# Reshaping a minibinder against a Gordonia oxidoreductase

The target is an oxidoreductase from an unclassified Gordonia, possibly just one domain of it.

Target sequence: MAIRSHSGGERKHDARTVAATLRDVPAATGFFLHHVSAVARFLELLAAPPVHASFTFGHDGRRRGVFDGDASWMVDPRSGGSGSFVDLGIHLTHLIDLIWPNTGVEAIDTEFYSATDGLSDSGGRALLHIGAAEVHVEVSAEVALGFHVAARDDVGRLYRVDDGTLRVDDDLLVEASGADARTALLSFLDQLAGRPNGLRPASLDEAVIAQRSVEAIRRG

Starting binder: MSKKKKKTKEELEKELKELKKNIKKFQKEAKKQLKKLFKLKKDLMEYAEEGDEEAKELLAVVNFVIKDLMRGLNMIKNIDDEELREYLRSRN

In silico complex, binder last:
Amino acid sequence: MAIRSHSGGERKHDARTVAATLRDVPAATGFFLHHVSAVARFLELLAAPPVHASFTFGHDGRRRGVFDGDASWMVDPRSGGSGSFVDLGIHLTHLIDLIWPNTGVEAIDTEFYSATDGLSDSGGRALLHIGAAEVHVEVSAEVALGFHVAARDDVGRLYRVDDGTLRVDDDLLVEASGADARTALLSFLDQLAGRPNGLRPASLDEAVIAQRSVEAIRRG
Amino acid sequence: MSKKKKKTKEELEKELKELKKNIKKFQKEAKKQLKKLFKLKKDLMEYAEEGDEEAKELLAVVNFVIKDLMRGLNMIKNIDDEELREYLRSRN
């Protein structure tokens, strides 16, 4: 759909028309992390939002050439792409919204890494206050950090998600097994086809909220 | 802890056909939506260049959705039948 050019006073209406168009798109397939068994179980086991947490998400795709050639727009803001802090961090702010619903996020300290390709940041780290919780995040598209969560609740229990495993106070509750991005995608397609499997796709509204949060953190 | 009965070969192949049909449906719809999203992206880039803050936010979301759909399409074309069968054997 094309948006017609209007006077400056009508641009808010045009953007709302665009948002309505996006609601018809099955858009939330990229939020696969809560489909990973260890993450789903971690979210299920939390009785209350943690008081301390750290989130790490990183791969080496920019070093391996994943974003070369025709894909370079994805990391090039001049072509409508974004830096890797936003690109990877949106997955973390989506998880954050699931853990601390309707809770303000304040960036206390931020640092963003330069990418070797020179197109945008390759990631970064941030210290956040989310309500009363202190939360550290780190992302990279040049270093294969993996996916890690460490979260401590208000009675001192320590939850650790390391790639596909979940431990609570060192007790192994979920073994890493079989789940990967392809399995998560197939599970999501089953949900779209109406097969009950206990998973819920994120909505486009959830994506907008997560995007706004990660952009706010990126601005510092 | 009771163990569920294993799927017969016939049940597995029926589910494989159904899953492949759903995959083709997703591929068609995702490609259709990508065309719409690239047109929308072009318009949003014009508004964003004029300083429209809402357009800048929407552009970022549209680009996320485009990347997500392209990633899904790429993953799906690289899944062979045995990988699908393995998934189906573990699916309740």
């Amino acid at each position: 759909m094309a948006i017609r050019s209007h006077s400056g006073g009508e641009r808010k209406h045009d953007a709302r028309t665009v948002a309505a168009t996006l609601r018809d798109v099955p858009a939330a397939t990229g939020f696969f992390l809560h489909h990973v068994s260890a993450v789903a179980r971690f979210l299920e086991l939390l009785a209350a939002p943690p008081v301390h947490a750290s989130f790490t998400f990183g791969h080496d795709g920019r070093r391996r050439g994943v974003f070369d050639g025709d894909a370079s727009w994805m990391v090039d803001p001049r072509s409508g792409g974004s830096g890797s802090f936003v690109d990877l961090g949106i997955h973390l702010t989506h998880l954050i919204d699931l853990i601390w619903p309707n809770t303000g996020v304040e960036a206390i300290d931020t640092e963003f890494y330069s990418a070797t390709d020179g197109l945008s940041d390759s990631g970064g780290r941030a210290l956040l206050h989310i309500g009363a919780a202190e939360v550290h995040v780190e992302v990279s598209a040049e270093v294969a950090l993996g996916f890690h969560v460490a979260a401590r609740d208000d009675v001192g229990r320590l939850y650790r998600v390391d790639d596909g495993t979940l431990r609570v106070d060192d007790d192994l509750l979920v073994e890493a097994s079989g789940a990967d991005a392809r399995t998560a995608l197939l599970s999501f397609l089953d949900q779209l086809a109406g097969r009950p499997n206990g998973l819920r796709p994120a909505s486009l509204d959830e994506a907008v909220i997560a995007q706004r949060s990660v952009e706010a953190i990126r601005r510092g | 802890m009771s163990k569920k009965k294993k799927k017969t070969k016939e049940e597995l192949e029926k589910e494989l056909k159904e899953l492949k049909k759903n995959i083709k449906k997703f591929q068609k719809e995702a490609k259709k939506q990508l065309k719409k999203l690239f047109k929308l992206k072009k318009d949003l880039m014009e508004y964003a260049e004029e300083g429209d803050e809402e357009a800048k936010e929407l552009l970022a979301v549209v680009n996320f959705v485009i990347k997500d759909l392209m990633r899904g399409l790429n993953m799906i074309k690289n899944i062979d039948d045995e990988e699908l069968r393995e998934y189906l054997r573990s699916r309740n």

All structures and binding outcomes here are computed predictions, not laboratory measurements.

## 1. Positions 18 and 64

Together, E18->F and F64->M likely make the binder looser than the starting design, which remains the current lead. M64 keeps the old ring's contacts with target F31 and I90, while F18 only grazes target A193. Binder N63 and R91 lose some packing, but nothing clearly explains the drop.

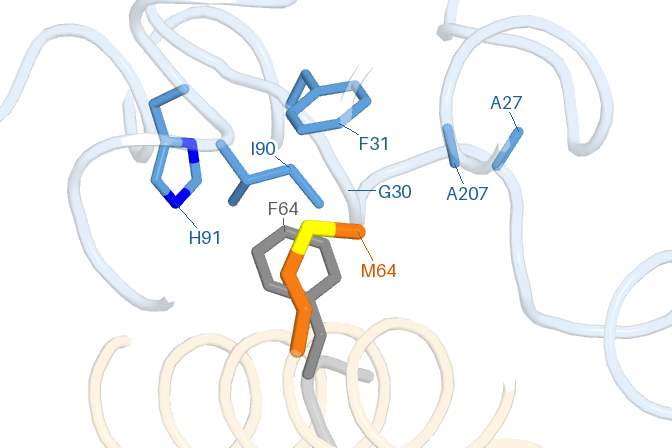
F64->M near target F31 and I90, with the old side chain gray, the new one orange and target residues blue. Each close-up shows one of several predicted models, with close polar atoms joined by dashes; the text counts only contacts that most of the models share.

## 2. Positions 43, 75 and 79

In the D43->I, M75->I and I79->L mutant, predicted recognition of the target roughly equals the current lead's, so the lead stands. The binder shifts, and position 43 trades a backbone hydrogen bond at target I3 for packing against R11. I75 meets target F188, while L79 makes only glancing contacts. Gains and losses may cancel.

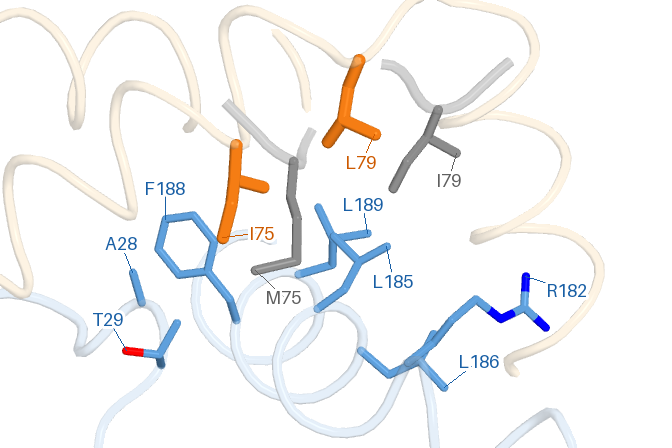
M75->I and I79->L near target R182, L185, F188 and L189.

## 3. Positions 72 and 87

Introducing G72->L and Y87->R lowers predicted affinity, and neither is kept. In a shifted pose, L72 gains hydrophobic contact with target L185 and F188. R87 forms a salt bridge to target D190, but gives up the tyrosine's hydrogen bond to the backbone of target S187. Its positive charge also sits near target R195, a possible source of repulsion.

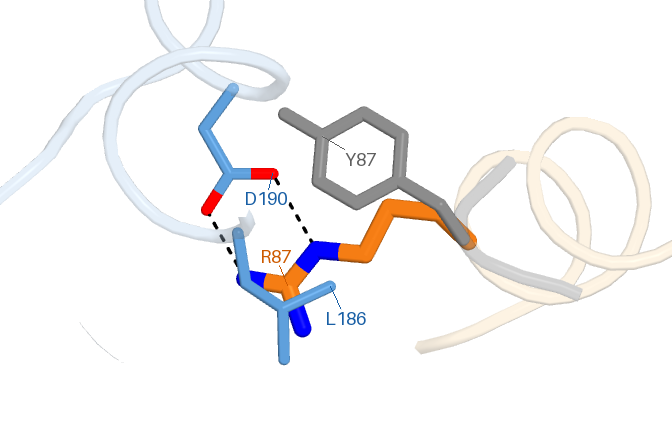
Y87->R near target L186 and D190, with the old binder laid onto the new pose.

## 4. Positions 47 and 79

Y47->E and I79->F likely make a tighter binder, and this mutant becomes the current lead. Position 47 moves its hydrogen bonds along the target backbone, from R4 and S5 to K12 and H13. Loop position 79 leaves target R182 and L186 for L185 and L189, suitable partners for a nonpolar ring. The binder also resettles, bringing its L19 against target L192 and A193. Either replacement could be responsible.

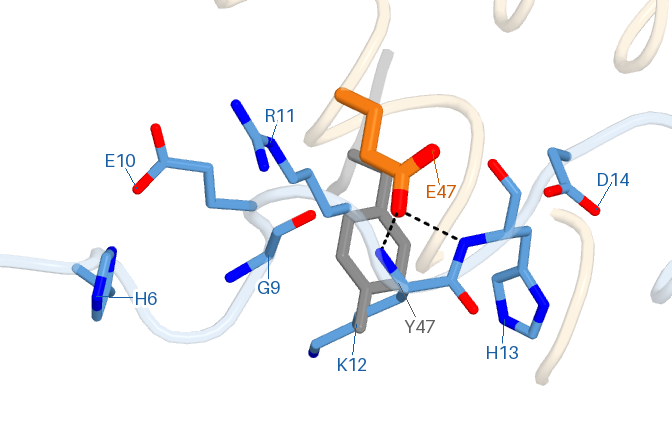
Y47->E beside target R11, K12 and H13.

## 5. Positions 29, 33, 54 and 79

With E29->R, Q33->S, E54->Q and F79->M, modelled recognition improves, and all four enter the current lead. R29 keeps contact with target P26 and adds a hydrogen bond to the backbone of target D24, an acidic residue that plausibly prefers a positive neighbor. S33 still touches target V25, Q54 loses a hydrogen bond to target A15, and M79 retains target L189 but not L185. Their individual effects cannot be separated.

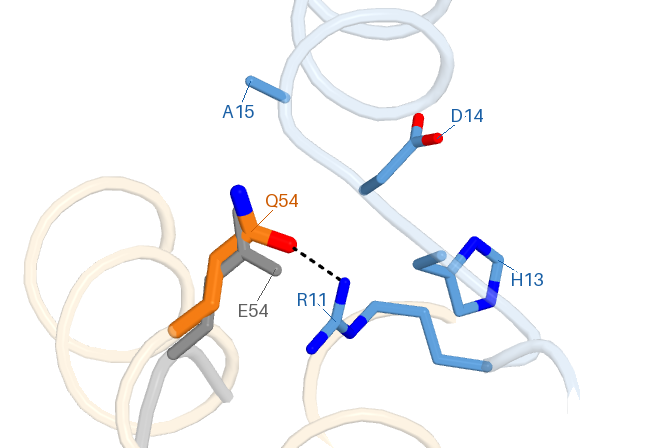
E54->Q beside target D14 and A15.

## 6. Positions 7, 69 and 71

Introducing K7->E, L69->V and R71->F leaves predicted affinity about the same, and the lead is unchanged. Position 7 has no lasting contact either way. The shorter V69 draws back from target V25 and P26, though binder V65 now reaches V25, perhaps compensating. F71 exchanges a hydrogen bond with target T29 for packing against A184.

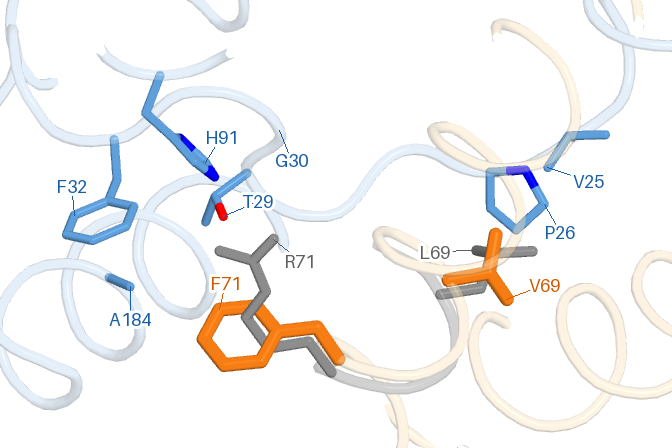
R71->F and L69->V near target V25, P26, T29 and A184.

## 7. Positions 22 and 68

N22->L and D68->E likely make the binder far looser, and both are dropped. In the lead, D68 on helix 2 hydrogen-bonds to the target backbone at A28, T29 and G30. Glutamate, one carbon longer, loses those bonds and lies near the target's negatively charged D87. Binder L22 touches target A193 but cannot reproduce asparagine's hydrogen bond to the target's L192 backbone. Either polar loss could be costly.

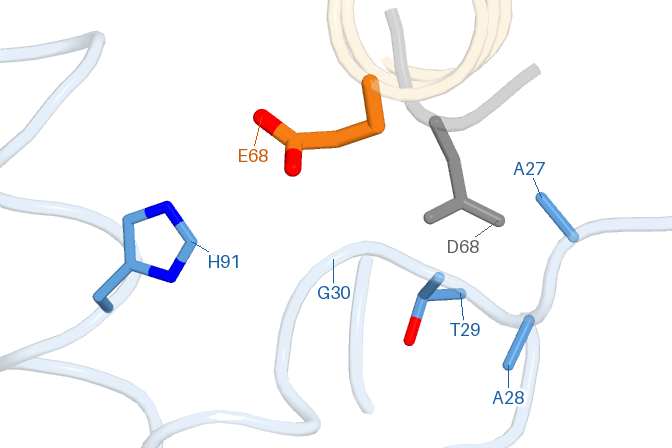
D68->E at target A28, T29 and G30.

## 8. Positions 37 and 67

In the L37->M and K67->Q mutant, computed recognition is level with the current lead, which stays. M37 extends its contact from target V25 to T21 and L22 as well. Q67 replaces the salt bridge to target D87 with a hydrogen bond. New polar contacts appear elsewhere, yet bring no net benefit.

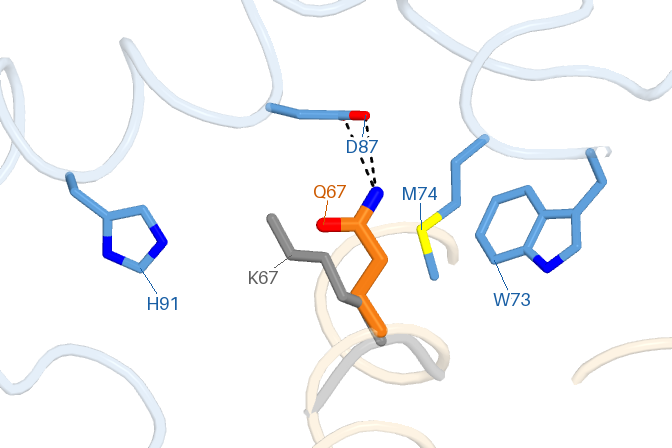
K67->Q among target W73, M74 and D87.

## 9. Positions 15, 67 and 76

Introducing E15->S, K67->A and I76->V leaves predicted affinity essentially unchanged, so none carries forward. Position 15 has no stable partner here, and V76 still meets target F188. A67 keeps only target M74. Two mutants have now lost the salt bridge to target D87 without an overall penalty, suggesting it is dispensable.

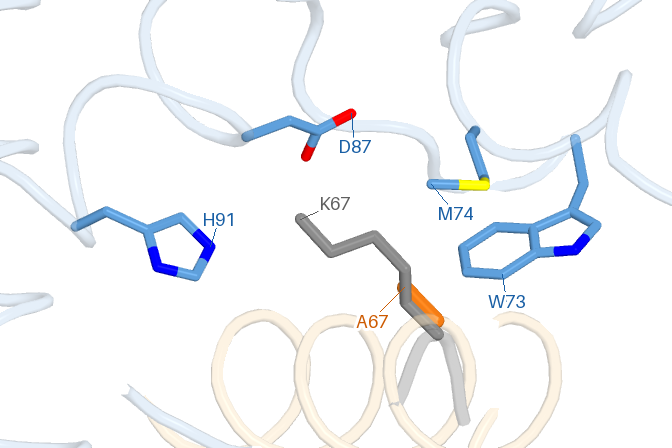
K67->A among target W73, M74 and D87.

## 10. Positions 29 and 79

R29->Y and M79->E likely give a much looser binder and are discarded. Y29 rests against target P26 but loses the hydrogen bond to target D24. E79 abandons target L189, as might be expected of a charge facing a hydrophobic surface. Binder L19 and N22 also lose their hold around target L192.

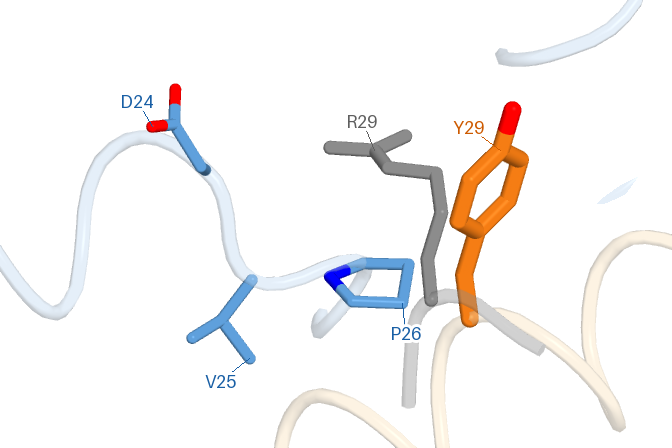
R29->Y beside target D24, V25 and P26.

## 11. Positions 58, 64 and 88

With L58->N, F64->M and L88->F, predicted recognition about matches the current lead, which is retained. N58 gives up some packing but hydrogen-bonds to target R212, while position 88 stays off the interface. M64 keeps target I90 and trades G30, F31 and H91 for A207, V208 and Q211. Methionine therefore seems tolerable here, at least in this combination.

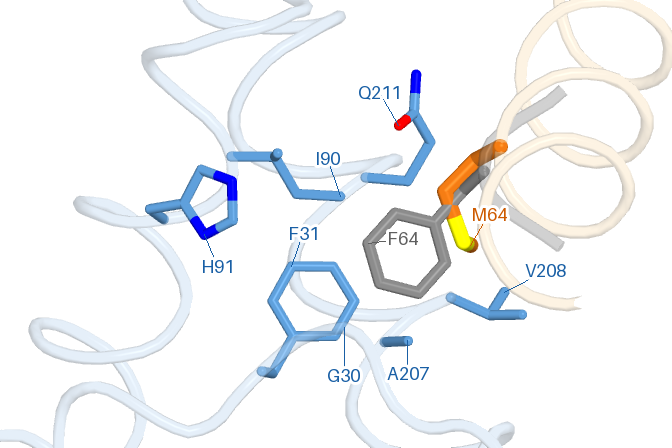
F64->M among target F31, I90, A207, V208 and Q211.

## 12. Positions 64 and 91

Introducing F64->R and R91->Y sharply reduces predicted affinity, and the lead stands. R64 gains a salt bridge to target D87 but loses target G30, F31 and H91, suggesting that charge substitutes poorly for packing here. On helix 3, Y91 forfeits the salt bridge to target D190, which may also contribute.

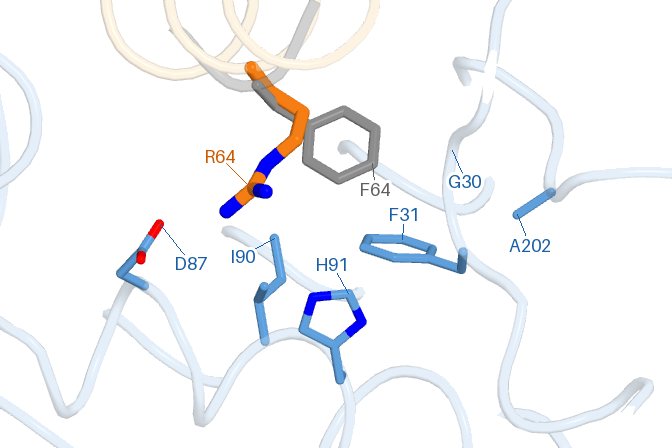
F64->R near target F31, D87 and I90.

## 13. Positions 26, 68, 76 and 91

F26->Y, D68->N, I76->V and R91->S likely loosen binding greatly, and none is adopted. Y26 and V76 preserve most of the earlier packing. Neutral N68, however, keeps a backbone hydrogen bond only at target T29, and S91 cannot form a salt bridge with target D190. These two are the likelier causes, although neither is tested alone.

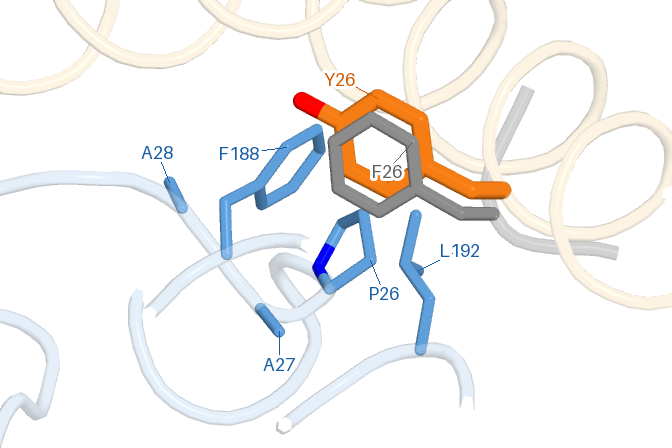
F26->Y near target P26, A28, F188 and L192.

## 14. Positions 19, 38 and 92

In the L19->T, F38->L and N92->I mutant, modelled recognition is poorer, so the lead holds. T19 keeps target A193 but loses L192, and L38 no longer reaches target W73. Position 92 only skims target R195 in both designs. Reduced hydrophobic contact along helix 1 is a plausible explanation.

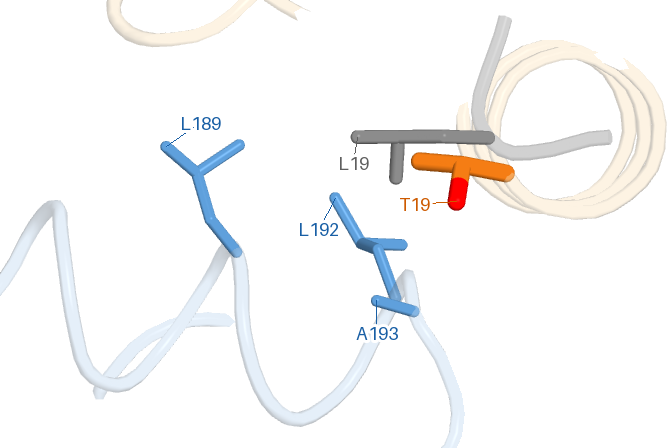
L19->T beside target L189, L192 and A193.

## 15. Positions 29 and 45

Introducing R29->F and M45->Q decreases predicted affinity, and both are set aside. F29 lies along target D24, V25 and P26, but its ring cannot supply arginine's hydrogen bond. Q45 largely loses methionine's contact with target S79 and G80. The pose also moves, separating binder L19 and N22 from target L192.

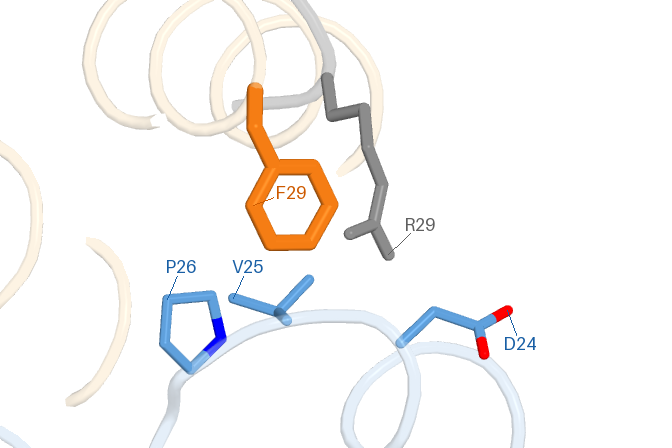
R29->F beside target D24, V25 and P26.

## 16. Positions 26, 60 and 76

F26->W, A60->G and I76->L likely make the binder tighter, and all three are kept. W26 preserves contacts with target P26, A28, F188 and L192 and adds a hydrogen bond to the target's A27 backbone, which tryptophan's ring NH makes possible. L76 reaches target L192 as well as F188, while G60 nearly loses target Q211. The added contacts may explain the gain, but no replacement is isolated.

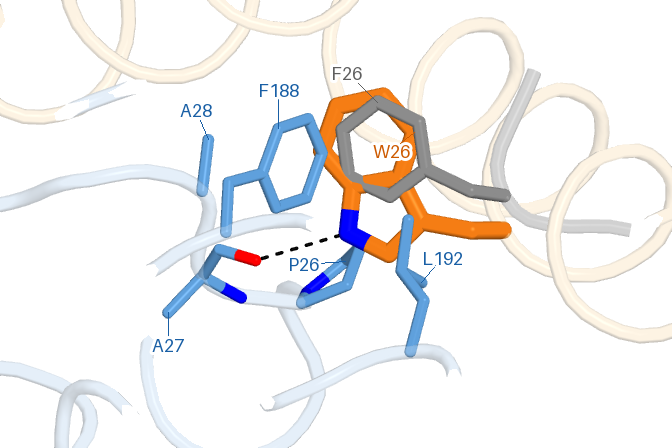
F26->W among target P26, A27, A28, F188 and L192.

## What this target wants

Mutant 16 is the best design overall, with predicted binding far better than the start. It accumulates the replacements from mutants 4, 5 and 16, with methionine superseding phenylalanine at position 79.

Final binder: MSKKKKKTKEELEKELKELKKNIKKWQKRAKKSLKKLFKLKKDLMEEAEEGDEQAKELLGVVNFVIKDLMRGLNMLKNMDDEELREYLRSRN

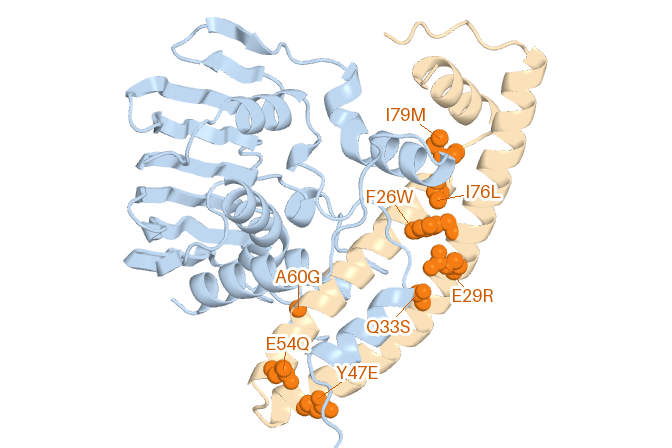
The final complex, with the target pale blue, the binder pale orange and side chains that differ from the start as orange spheres.

The predictions favor hydrophobic coverage of the target helix carrying F188, L192 and A193, supplied by binder L19, W26 and L76. They also favor a large nonpolar residue at binder position 64, against target I90 and its surroundings.

Around that packing, they favor side chains that hydrogen-bond to the target's backbone: binder D68 to the A28–G30 loop, R29 to D24, W26 to A27 and N22 to L192. On helix 3, binder Y87 and R91 are the preferred partners for target D190. Binder position 67 is more forgiving, despite its salt bridge.

The modelled results argue against lengthening or neutralizing binder D68, placing arginine at 64 or glutamate at 79, swapping R29 for an aromatic residue, removing the charge at 91, or shrinking L19. Every mutant combines several replacements, so these preferences remain inferences.